# Fitting an antibody to an iron-sulfur cluster assembly protein

The surface to be covered is a patch of helices and adjoining loops, where acidic side chains mingle with leucines, isoleucines, glycines and a few basic residues. It belongs to an iron-sulfur cluster assembly protein from an unclassified member of Candidatus Peregrinibacteria, and the sequence here may be just one domain of that protein.

Target: MSVYREDIIDLYKNPLNQREIQTPDIAHSGANVLCGDRVRIYLKLADNDDGKIVADASFNGEGCAISIAAASLLTEEIKGMKLEDVLGMNTESMLGILGLTLGPARIKCGVLCLETVQEGIRKVK

The binder is an antibody Fv, made of the variable domains of a heavy chain (HC) and a light chain (LC).

Starting design: VH: EVQLQQSGAELVKPGASVKISCKASGYTFRRHAMNWVKQSRGKSLEWIGYIYPLLSFINYNQRFKGKATLTVDKSSSTAYIQLNSLTSEDSAVYYCARHSRAILGPMAYWGQGTSVTVSS VL: DIVMTQTTSSLSASLGDRVTISCRASQDISNRLNWYQQKPDGTVKLLLYYASRLQSGVPSRFSGSGSGTDYSLTISNLEPEDIATYYCQQNNVFSSTFGGGTKLEIK

In silico complex, binder last:
């Protein structure tokens, strides 16, 4: 049933940023072959004094509550963030955003969105 | 311009409760977590926890579970901390502080602090 | 919990001096280290984040360095307004830990 906090379940039911950006600067898809989770990440970029930043971020996807909640929180968190700082995020960053301790089997669900964003950024470079 | 305005100083008796407010302005209140930080006289800063209004997500420092309760009123853009079963150990200045981002990043914006004195 | 240690609790220096304040983490924090200034009136301001990045509006005489477990804050050309206590901090979304502080006094 609900092995997660109520707010994770609420976010799964009503995700942040689950939409397509029509003219994205980056669009990239990722999948977790072990559990079948899928995500597509959209980024719009802008220039400011500090270099390129994420002006808007969104996703579409299917999967477990963790993968959807992670994508919702990540896309909200990275808005305004420099691309190099997004590339510097790691598993600990995502577990912190989720507010959860995950076992080895579940960690992939939690980080799929981050890996997808980072792959998308690297592909454009 | 981000501003965090805290309620005034409190003088309370041992065993009582106190509630401190932090009124936020200059940003979209529900999209950023609000932290609370304690500083006893002559001591370091100590993180109490944060509340993320968008999700009602609350993360407490284990040391403050049961002592502190974090809430928000989204309609007034105000965060609250309630401190229960007060003792002299709870006498301190309490700060609200907001991250530069939604949840991650440094605490870039700070309230002015609220002094709580628990009279013995 | 990650413990942040500032071994120097108090430091005196003259105007115009260069001072360095040290901070050590109990484990590798991958440059997720912030520096804060607390003025005598209690006002707290962010100075540096991600070990070495200068917050907007902070004078360039403040700089940060370090990696892994060892970090430092350097103030060059000390000015009267730099009288304050300086705190390092690591944070992740699970927890946040401050060092004990280093009080800077100007002779």
């Amino acid at each position: 049933m609900s092995v997660y906090r109520e707010d994770i379940i609420d976010l799964y039911k009503n995700p942040l940023n689950q939409r397509e950006i029509q003219t994205p600067d980056i669009a990239h898809s990722g999948a977790n072959v072990l559990c079948g989770d899928r995500v597509r990440i959209y980024l719009k970029l802008a220039d400011n004094d500090d270099g390129k930043i994420v002006a808007d971020a969104s996703f579409n996807g299917e999967g477990c509550a963790i993968s959807i909640a992670a994508a919702s929180l990540l896309t909200e968190e990275i808005k305004g963030m420099k691309l190099e700082d997004v590339l510097g995020m790691n598993t600990e960053s995502m577990l912190g955003i989720l507010g959860l301790t995950l076992g080895p089997a579940r960690i992939k669900c939690g980080v799929l969105c981050l890996e997808t964003v980072q792959e998308g950024i690297r592909k454009v470079k | 311009e981000v501003q965090l305005q805290q309620s005034g100083a409190e003088l309370v008796k041992p065993g009582a409760s106190v509630k401190i407010s932090c009124k936020a302005s200059g940003y979209t209140f529900r999209r950023h977590a609000m932290n609370w930080v304690k500083q006893s006289r002559g001591k370091s800063l100590e993180w109490i926890g944060y509340i993320y209004p968008l999700l009602s997500f609350i993360n407490y420092n284990q040391r403050f579970k049961g002592k502190a309760t974090l809430t928000v009123d989204k309609s007034s853009s105000t965060a609250y901390i309630q401190l229960n079963s007060l003792t002299s150990e709870d006498s301190a200045v309490y700060y609200c502080a907001r991250h530069s981002r939604a949840i991650l990043g440094p605490m870039a914006y700070w309230g002015q602090g609220t002094s709580v004195t628990v009279s013995s | 919990d990650i413990v942040m240690t500032q071994t120097t609790s108090s430091l005196s220096a003259s105007l115009g001096d260069r001072v360095t304040i040290s901070c050590r983490a109990s484990q590798d924090i991958s440059n997720r280290l912030n520096w804060y200034q607390q003025k005598p009136d209690g006002t707290v301001k962010l100075l540096l984040y991600y070990a070495s990045r200068l917050q907007s509006g902070v004078p360039s005489r403040f700089s940060g360095s370090g990696s892994g477990t060892d970090y430092s804050l350097t103030i060059s050309n000390l000015e009267p307004e730099d009288i304050a206590t300086y705190y390092c901090q690591q944070n992740n979304v699970f927890s946040s830990t401050f060092g004990g502080g280093t009080k800077l006094e100007i002779k």

All structures and all gains or losses in binding described here are computed, and none has been checked by experiment.

Numbering runs sequentially along each chain shown and follows no antibody scheme. Binder residues carry HC or LC, and all others are the target's. Each round makes substitutions in the parent sequence, meaning the best design so far, and is judged against it.

## Round 1: HC I103→K and LC V93→L

What happens when HC I103→K puts a charge into CDR-H3 while LC V93→L enlarges a side chain in CDR-L3?

The variant is predicted to bind more weakly. Neither it nor the starting design can be placed reliably on the target, so contacts offer no explanation, and neither substitution can be singled out. The starting design remains the parent sequence.

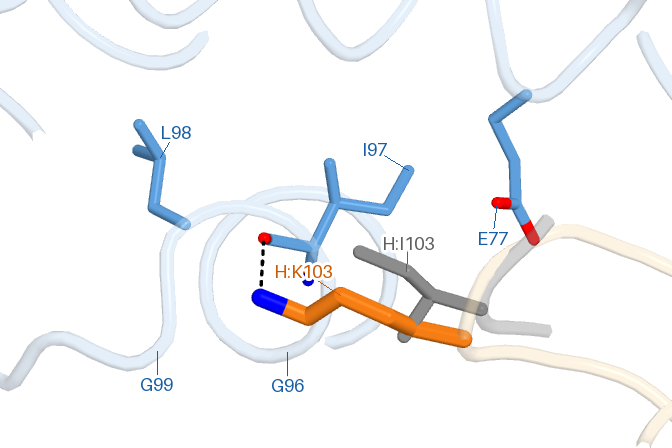
HC I103→K is shown with the old side chain in gray, the new one in orange, and target E77, G96, I97, L98 and G99 in blue. Throughout, dashed lines are the polar contacts of just the one model drawn; the discussion ignores those that don't recur across predictions.

## Round 2: HC R31→E, HC Y52→E and HC F57→S

How does the binder respond to HC R31→E in CDR-H1, combined with HC Y52→E and HC F57→S in CDR-H2?

Predicted affinity is lower, and the substitutions are dropped. They remove two aromatic rings and make the binder more negative, which might suit an acidic surface poorly. With the binding geometry still uncertain, that is only a conjecture.

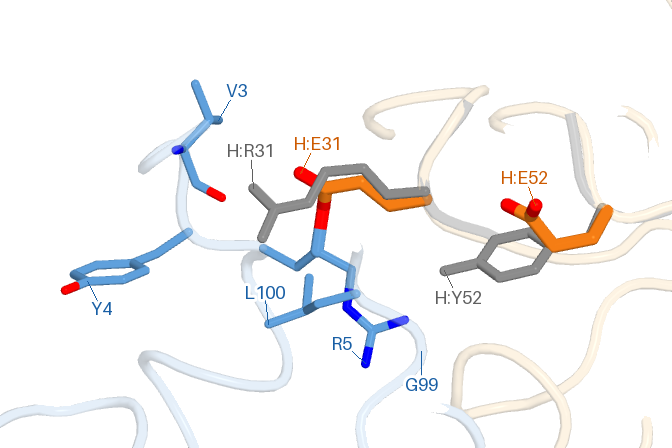
HC R31→E and HC Y52→E appear with target V3, Y4, R5, G99 and L100, with the old binder overlaid on the new pose.

## Round 3: LC F94→Q

What does LC F94→Q do by exchanging a CDR-L3 aromatic ring for a polar amide?

The result is expected to be a weaker binder, so LC F94 stays. The ring may offer useful nonpolar surface, but there is no dependable model of the complex in which to check.

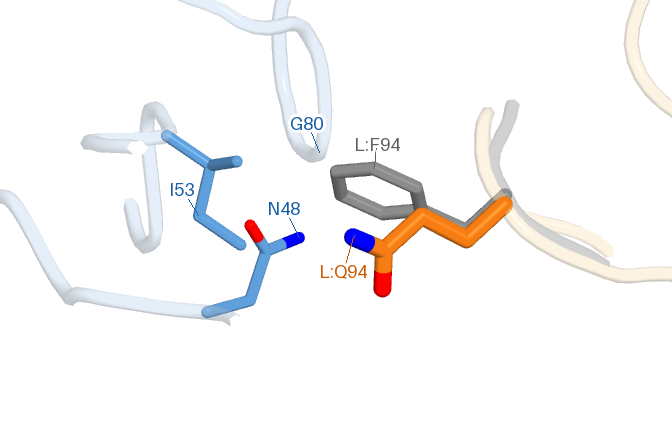
LC F94→Q is drawn with target N48, I53 and G80, with the old binder superimposed on the new pose.

## Round 4: HC R31→A

Suppose HC R31→A trims the CDR-H1 arginine to a methyl group. Which way does the prediction move?

It moves toward lower affinity, and the parent sequence is retained. Arginine is preferred to alanine in this background, although without a settled pose we cannot tell whether charge, size or polarity matters.

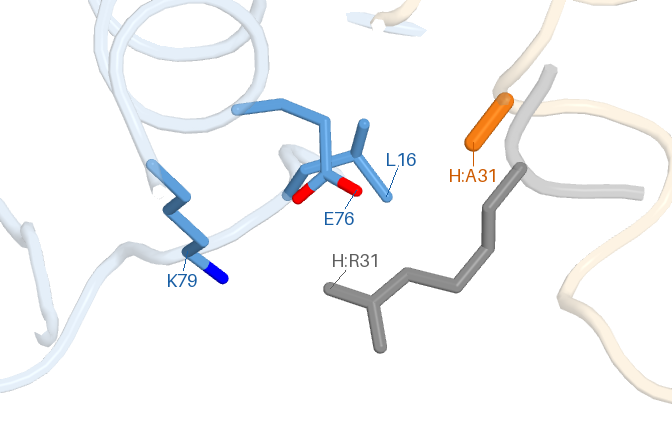
HC R31→A is shown with target L16, E76 and K79.

## Round 5: HC L104→G, LC V93→I and LC F94→Y

What follows from HC L104→G in CDR-H3, together with LC V93→I and LC F94→Y in CDR-L3?

This design is predicted to bind more weakly and is set aside. The light-chain substitutions are conservative, whereas glycine removes a whole side chain and loosens the backbone. That makes glycine a plausible suspect, but the pose is unresolved and the three effects are mixed together.

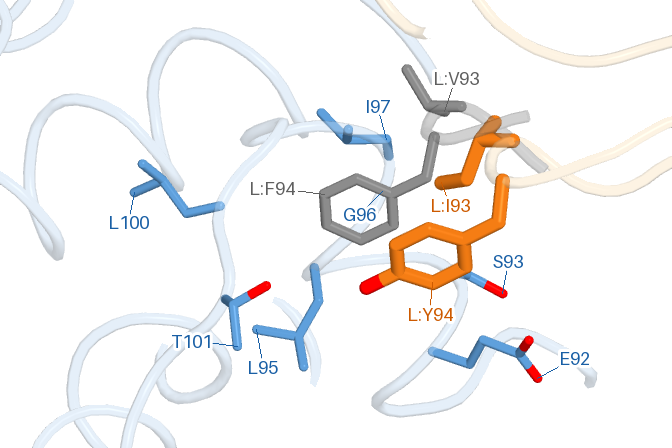
LC F94→Y and LC V93→I appear with target residues including E92, S93, G96 and I97.

## Round 6: HC Y52→Q

How does HC Y52→Q fare as the only change, in CDR-H2?

Predicted affinity falls. Glutamine can still form hydrogen bonds but lacks the flat ring of tyrosine. Neither design docks convincingly enough to show whether that is the cause, and the starting design is still the parent sequence.

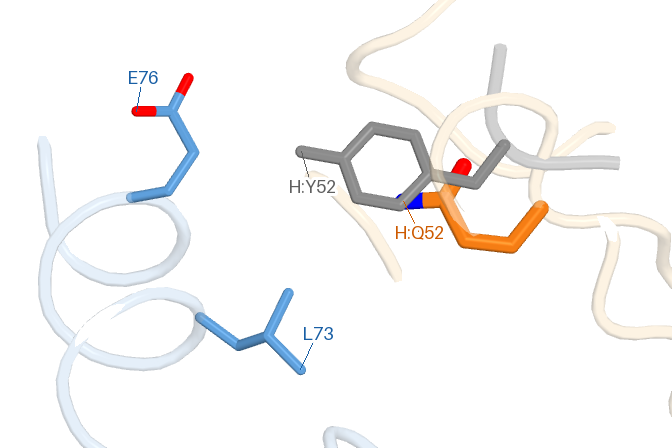
HC Y52→Q is drawn with target L73 and E76.

## Round 7: HC L55→S and HC F57→I

What if HC L55→S and HC F57→I make two CDR-H2 side chains smaller?

The variant is predicted to bind more tightly, and it becomes the parent sequence. Where the starting design has no trustworthy placement, this one settles onto the target. HC S55 rests against target L11, and HC I57 lies against target D7 and L73.

Less bulk may let the loop sit against these helical residues, with isoleucine providing a nonpolar partner for target L73. Because the substitutions arrive together, neither earns the credit alone.

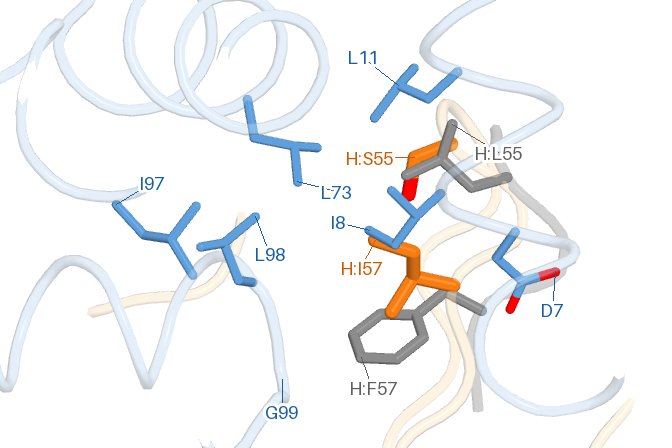
HC F57→I and HC L55→S are shown with target residues including D7, I8, L11 and L73.

## Round 8: HC R31→S and HC N59→T

What comes of placing small hydroxyl side chains in CDR-H1 and CDR-H2, through HC R31→S and HC N59→T?

Predicted affinity is far lower, and both are discarded. In the parent sequence, HC R31 forms a salt bridge with target E76, although it also lies near the like-charged target K79. HC N59 sits against target G99.

The variant no longer has a well-defined pose. Serine cannot replace the salt bridge, and a branched threonine may fit poorly beside target G99, but either substitution or both could be responsible.

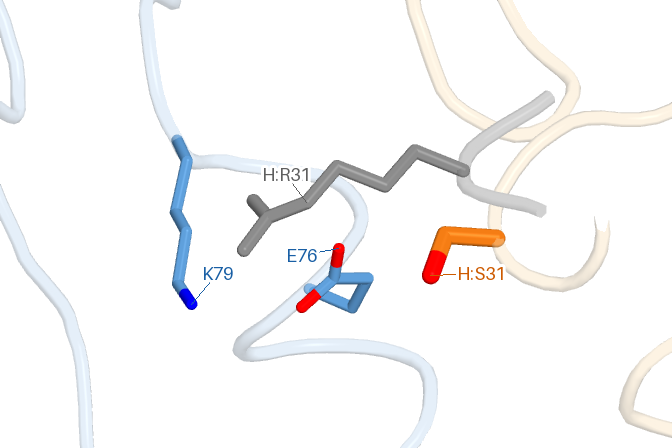
HC R31→S appears with target E76 and K79.

## Round 9: HC R31→P and HC I103→L

How do HC R31→P in CDR-H1 and HC I103→L in CDR-H3 work as a pair?

They are expected to give a much weaker binder, so the parent sequence stands. Beforehand, HC R31 pairs with target E76, and the backbone of HC I103 hydrogen-bonds to target E77. Afterward, the binder's placement is uncertain.

Proline removes the charge and restricts the backbone, while leucine merely moves a branch point. Proline therefore looks the more disruptive, though this round does not isolate it.

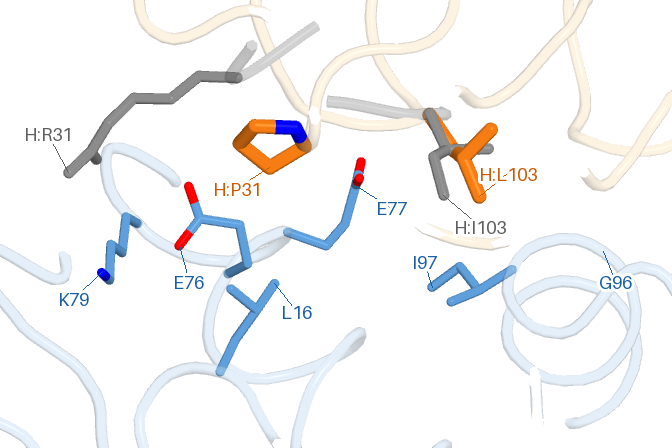
HC I103→L and HC R31→P are drawn with target L16, E76, E77, K79, G96 and I97.

## Round 10: HC R101→Y and HC L104→N

What is the effect of changing CDR-H3 with both HC R101→Y and HC L104→N?

The modelled interface deteriorates sharply, and neither substitution is kept. In the parent sequence, HC R101 hydrogen-bonds to the backbone of target E77 and K79 and leans on target M81. HC L104 bonds to target E77 through its own backbone and packs against target E77 and I97.

No reliable pose survives. Tyrosine probably cannot reproduce the spread of hydrogen-bond donors on arginine, and asparagine is a poor stand-in for a nonpolar leucine. Their separate costs are unknown.

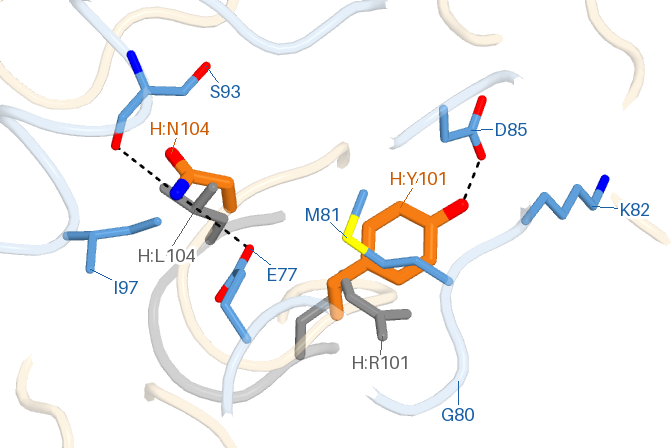
HC R101→Y and HC L104→N are shown with target residues including E77, G80, M81 and I97.

## Round 11: HC S55→L and HC A102→P

What happens if HC S55→L restores the original CDR-H2 leucine while HC A102→P puts proline into CDR-H3?

Predicted affinity is higher, and both substitutions enter the parent sequence. Each position keeps its partner: HC L55 touches target L11, and HC P102 touches target E77. Elsewhere, HC Y52 and HC I57 lose their packing against target L73, as does LC F94 against target G99.

These contacts do not explain the gain. Proline may hold CDR-H3 in a suitable shape, or leucine may bury more surface. Either way, serine at HC position 55 is not needed for a defined pose in this background.

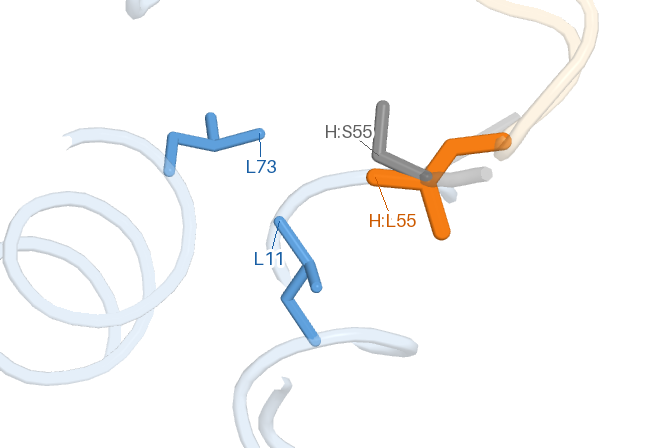
HC S55→L appears with target L11 and L73.

## Round 12: HC I103→L and LC R53→K

How do two conservative substitutions, HC I103→L in CDR-H3 and LC R53→K in CDR-L2, affect the design?

It is predicted to bind more weakly, leaving the parent sequence unchanged. HC L103 keeps the backbone hydrogen bond to target E77 and the packing against target I97. LC K53 likewise keeps the salt bridge to target D85.

The unchanged partners leave the loss unexplained. The broad charged group of arginine might engage this acidic spot better than the compact amine of lysine, but that substitution is not tested alone.

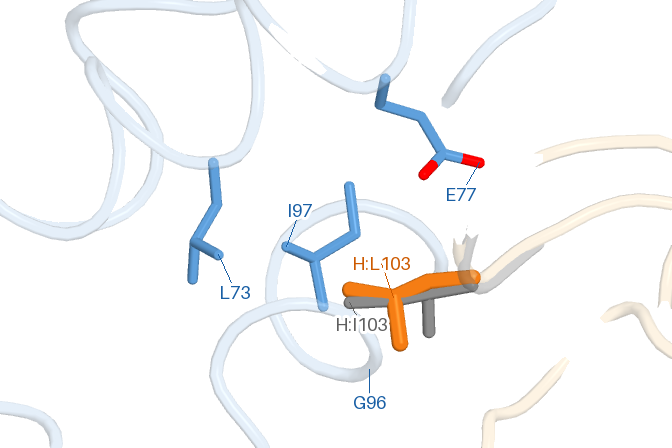
HC I103→L is drawn with target L73, E77, G96 and I97.

## Round 13: HC Y52→R

What does HC Y52→R do by bringing a long, positive side chain into CDR-H2?

The modelled interface improves, and the arginine is carried forward. The tyrosine only grazes target L73 and E76, whereas HC R52 hydrogen-bonds to the backbone of target G96 and I97.

The pose shifts as well. HC L55 moves from target L11 to D7, HC I57 leaves target D7 for R5 and G99, and HC R101 loses its bond to the backbone of target E77.

Arginine probably helps by reaching backbone carbonyls near the end of a helix. The shorter, neutral glutamine of round 6 may be less able to do so, though it is tested in a different background.

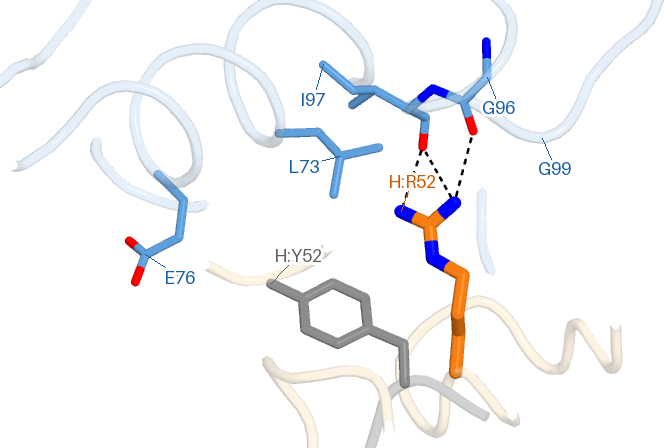
HC Y52→R is shown with target L73, E76, G96, I97 and G99.

## Round 14: HC L104→G

What does HC L104→G do in CDR-H3 when nothing else changes?

The variant is predicted to bind far more weakly, so leucine stays. HC L104 both packs against target E77 and makes a backbone hydrogen bond to it. With glycine, the binder cannot be positioned with any certainty.

Glycine has the backbone atoms needed for that bond, which suggests that the loss comes from missing side-chain packing or added flexibility. This fits rounds 5 and 10, where replacing the same leucine also accompanies lower predicted affinity.

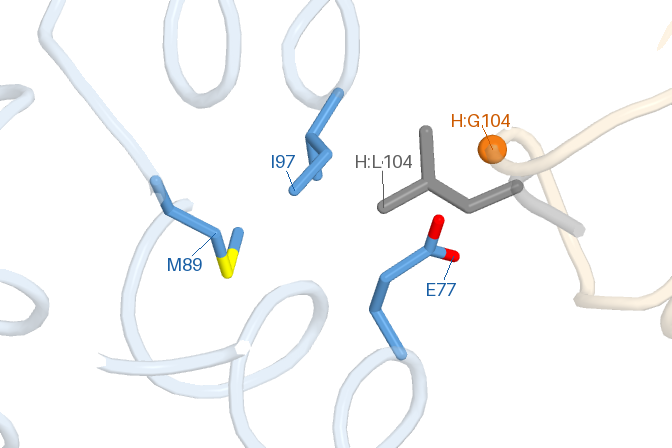
HC L104→G appears with target E77, M89 and I97.

## Round 15: HC R31→T

How does threonine compare with arginine in CDR-H1, when HC R31→T is made alone?

The threonine version is expected to be a stronger binder and becomes the parent sequence. HC R31 packs against target E76 and forms a salt bridge with it, while HC T31 instead meets target L16. HC L55 also loses its contact with target D7.

A salt bridge can be worth little once the cost of stripping water from its charges is paid, and the branched, methyl-bearing threonine may suit target L16. Small size alone seems insufficient, given alanine in round 4. However, that round uses an earlier parent sequence, and the glutamate, serine and proline variants all carry other substitutions.

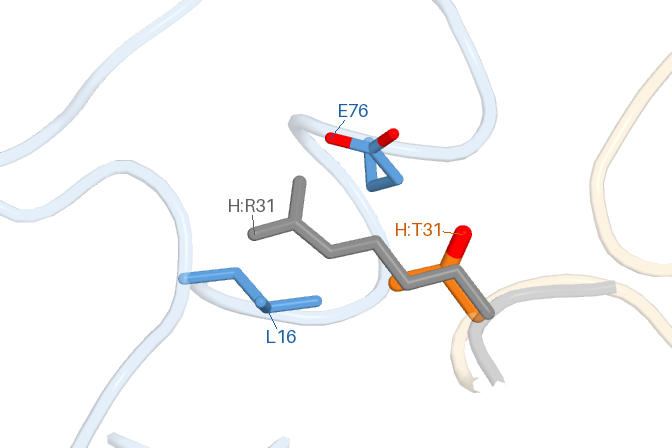
HC R31→T is drawn with target L16 and E76.

## Round 16: HC I57→Q, HC I103→L and LC Y50→K

What results from combining HC I57→Q in CDR-H2, HC I103→L in CDR-H3 and LC Y50→K in CDR-L2?

Predicted affinity rises, and all three are kept. LC Y50 only brushes target D85, but LC K50 forms a salt bridge with it. HC position 57 stays peripheral, trading faint contact with target L98 and G99 for faint contact with R5 and G99. HC L103 preserves the backbone bond to target E77 and the packing against target I97. Nearby, HC R101 gains hydrogen bonds to the backbone of target E77 and K79.

The new charge pair and the better-seated HC R101 are plausible causes, although no substitution is isolated. HC I103→L also appears in two losing variants, so its own effect remains unknown.

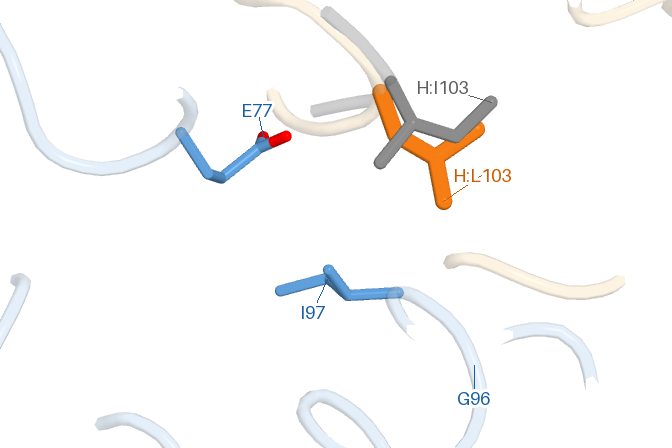
HC I103→L is shown with target E77, G96 and I97.

## The resulting design

The best design overall comes from round 16: VH: EVQLQQSGAELVKPGASVKISCKASGYTFRTHAMNWVKQSRGKSLEWIGYIRPLLSQINYNQRFKGKATLTVDKSSSTAYIQLNSLTSEDSAVYYCARHSRPLLGPMAYWGQGTSVTVSS VL: DIVMTQTTSSLSASLGDRVTISCRASQDISNRLNWYQQKPDGTVKLLLYKASRLQSGVPSRFSGSGSGTDYSLTISNLEPEDIATYYCQQNNVFSSTFGGGTKLEIK

It differs from the start by HC R31→T, HC Y52→R, HC F57→Q, HC A102→P, HC I103→L and LC Y50→K. It is predicted to bind far more tightly than the starting design, and its interface is modelled with confidence.

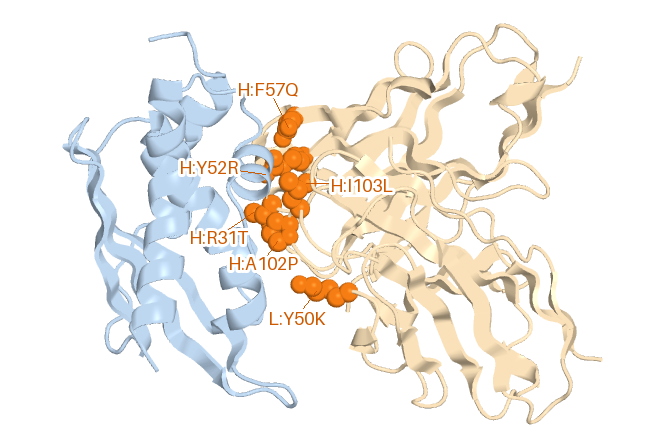
The whole final complex is shown with the target in pale blue, the binder in pale orange, and side chains that differ from the start as orange spheres.

## What this target wants from a binder

The predictions favor a CDR-H3 built around target E77. HC L103 and HC L104 hydrogen-bond to it through their backbones while packing against target I97 and E77, respectively, and HC P102 lies against target E76 and E77. The clearest case for a bulky nonpolar side chain is HC L104.

They also favor long hydrogen-bond donors facing the target's backbone: HC R101 at target E77 and K79, and HC R52 at target G96 and I97. Positive side chains suit CDR-L2, where LC K50 pairs with target D85 and LC R53 pairs with target E84 and D85, despite the nearby target K82.

Around these, the models favor threonine at HC position 31 and retain nonpolar packing by HC L55 on target L73, LC V93 on target G96 and LC F94 on target E92. The backbone of HC S56 adds a hydrogen bond to target D7.

The predictions argue most directly against glycine at HC position 104. In the starting background they also disfavor alanine at HC position 31 and glutamine at HC position 52 or LC position 94. Acidic substitutions in CDR-H1 and CDR-H2, and replacement of HC R101 or LC R53, look unfavorable too, though that evidence comes only from combined substitutions.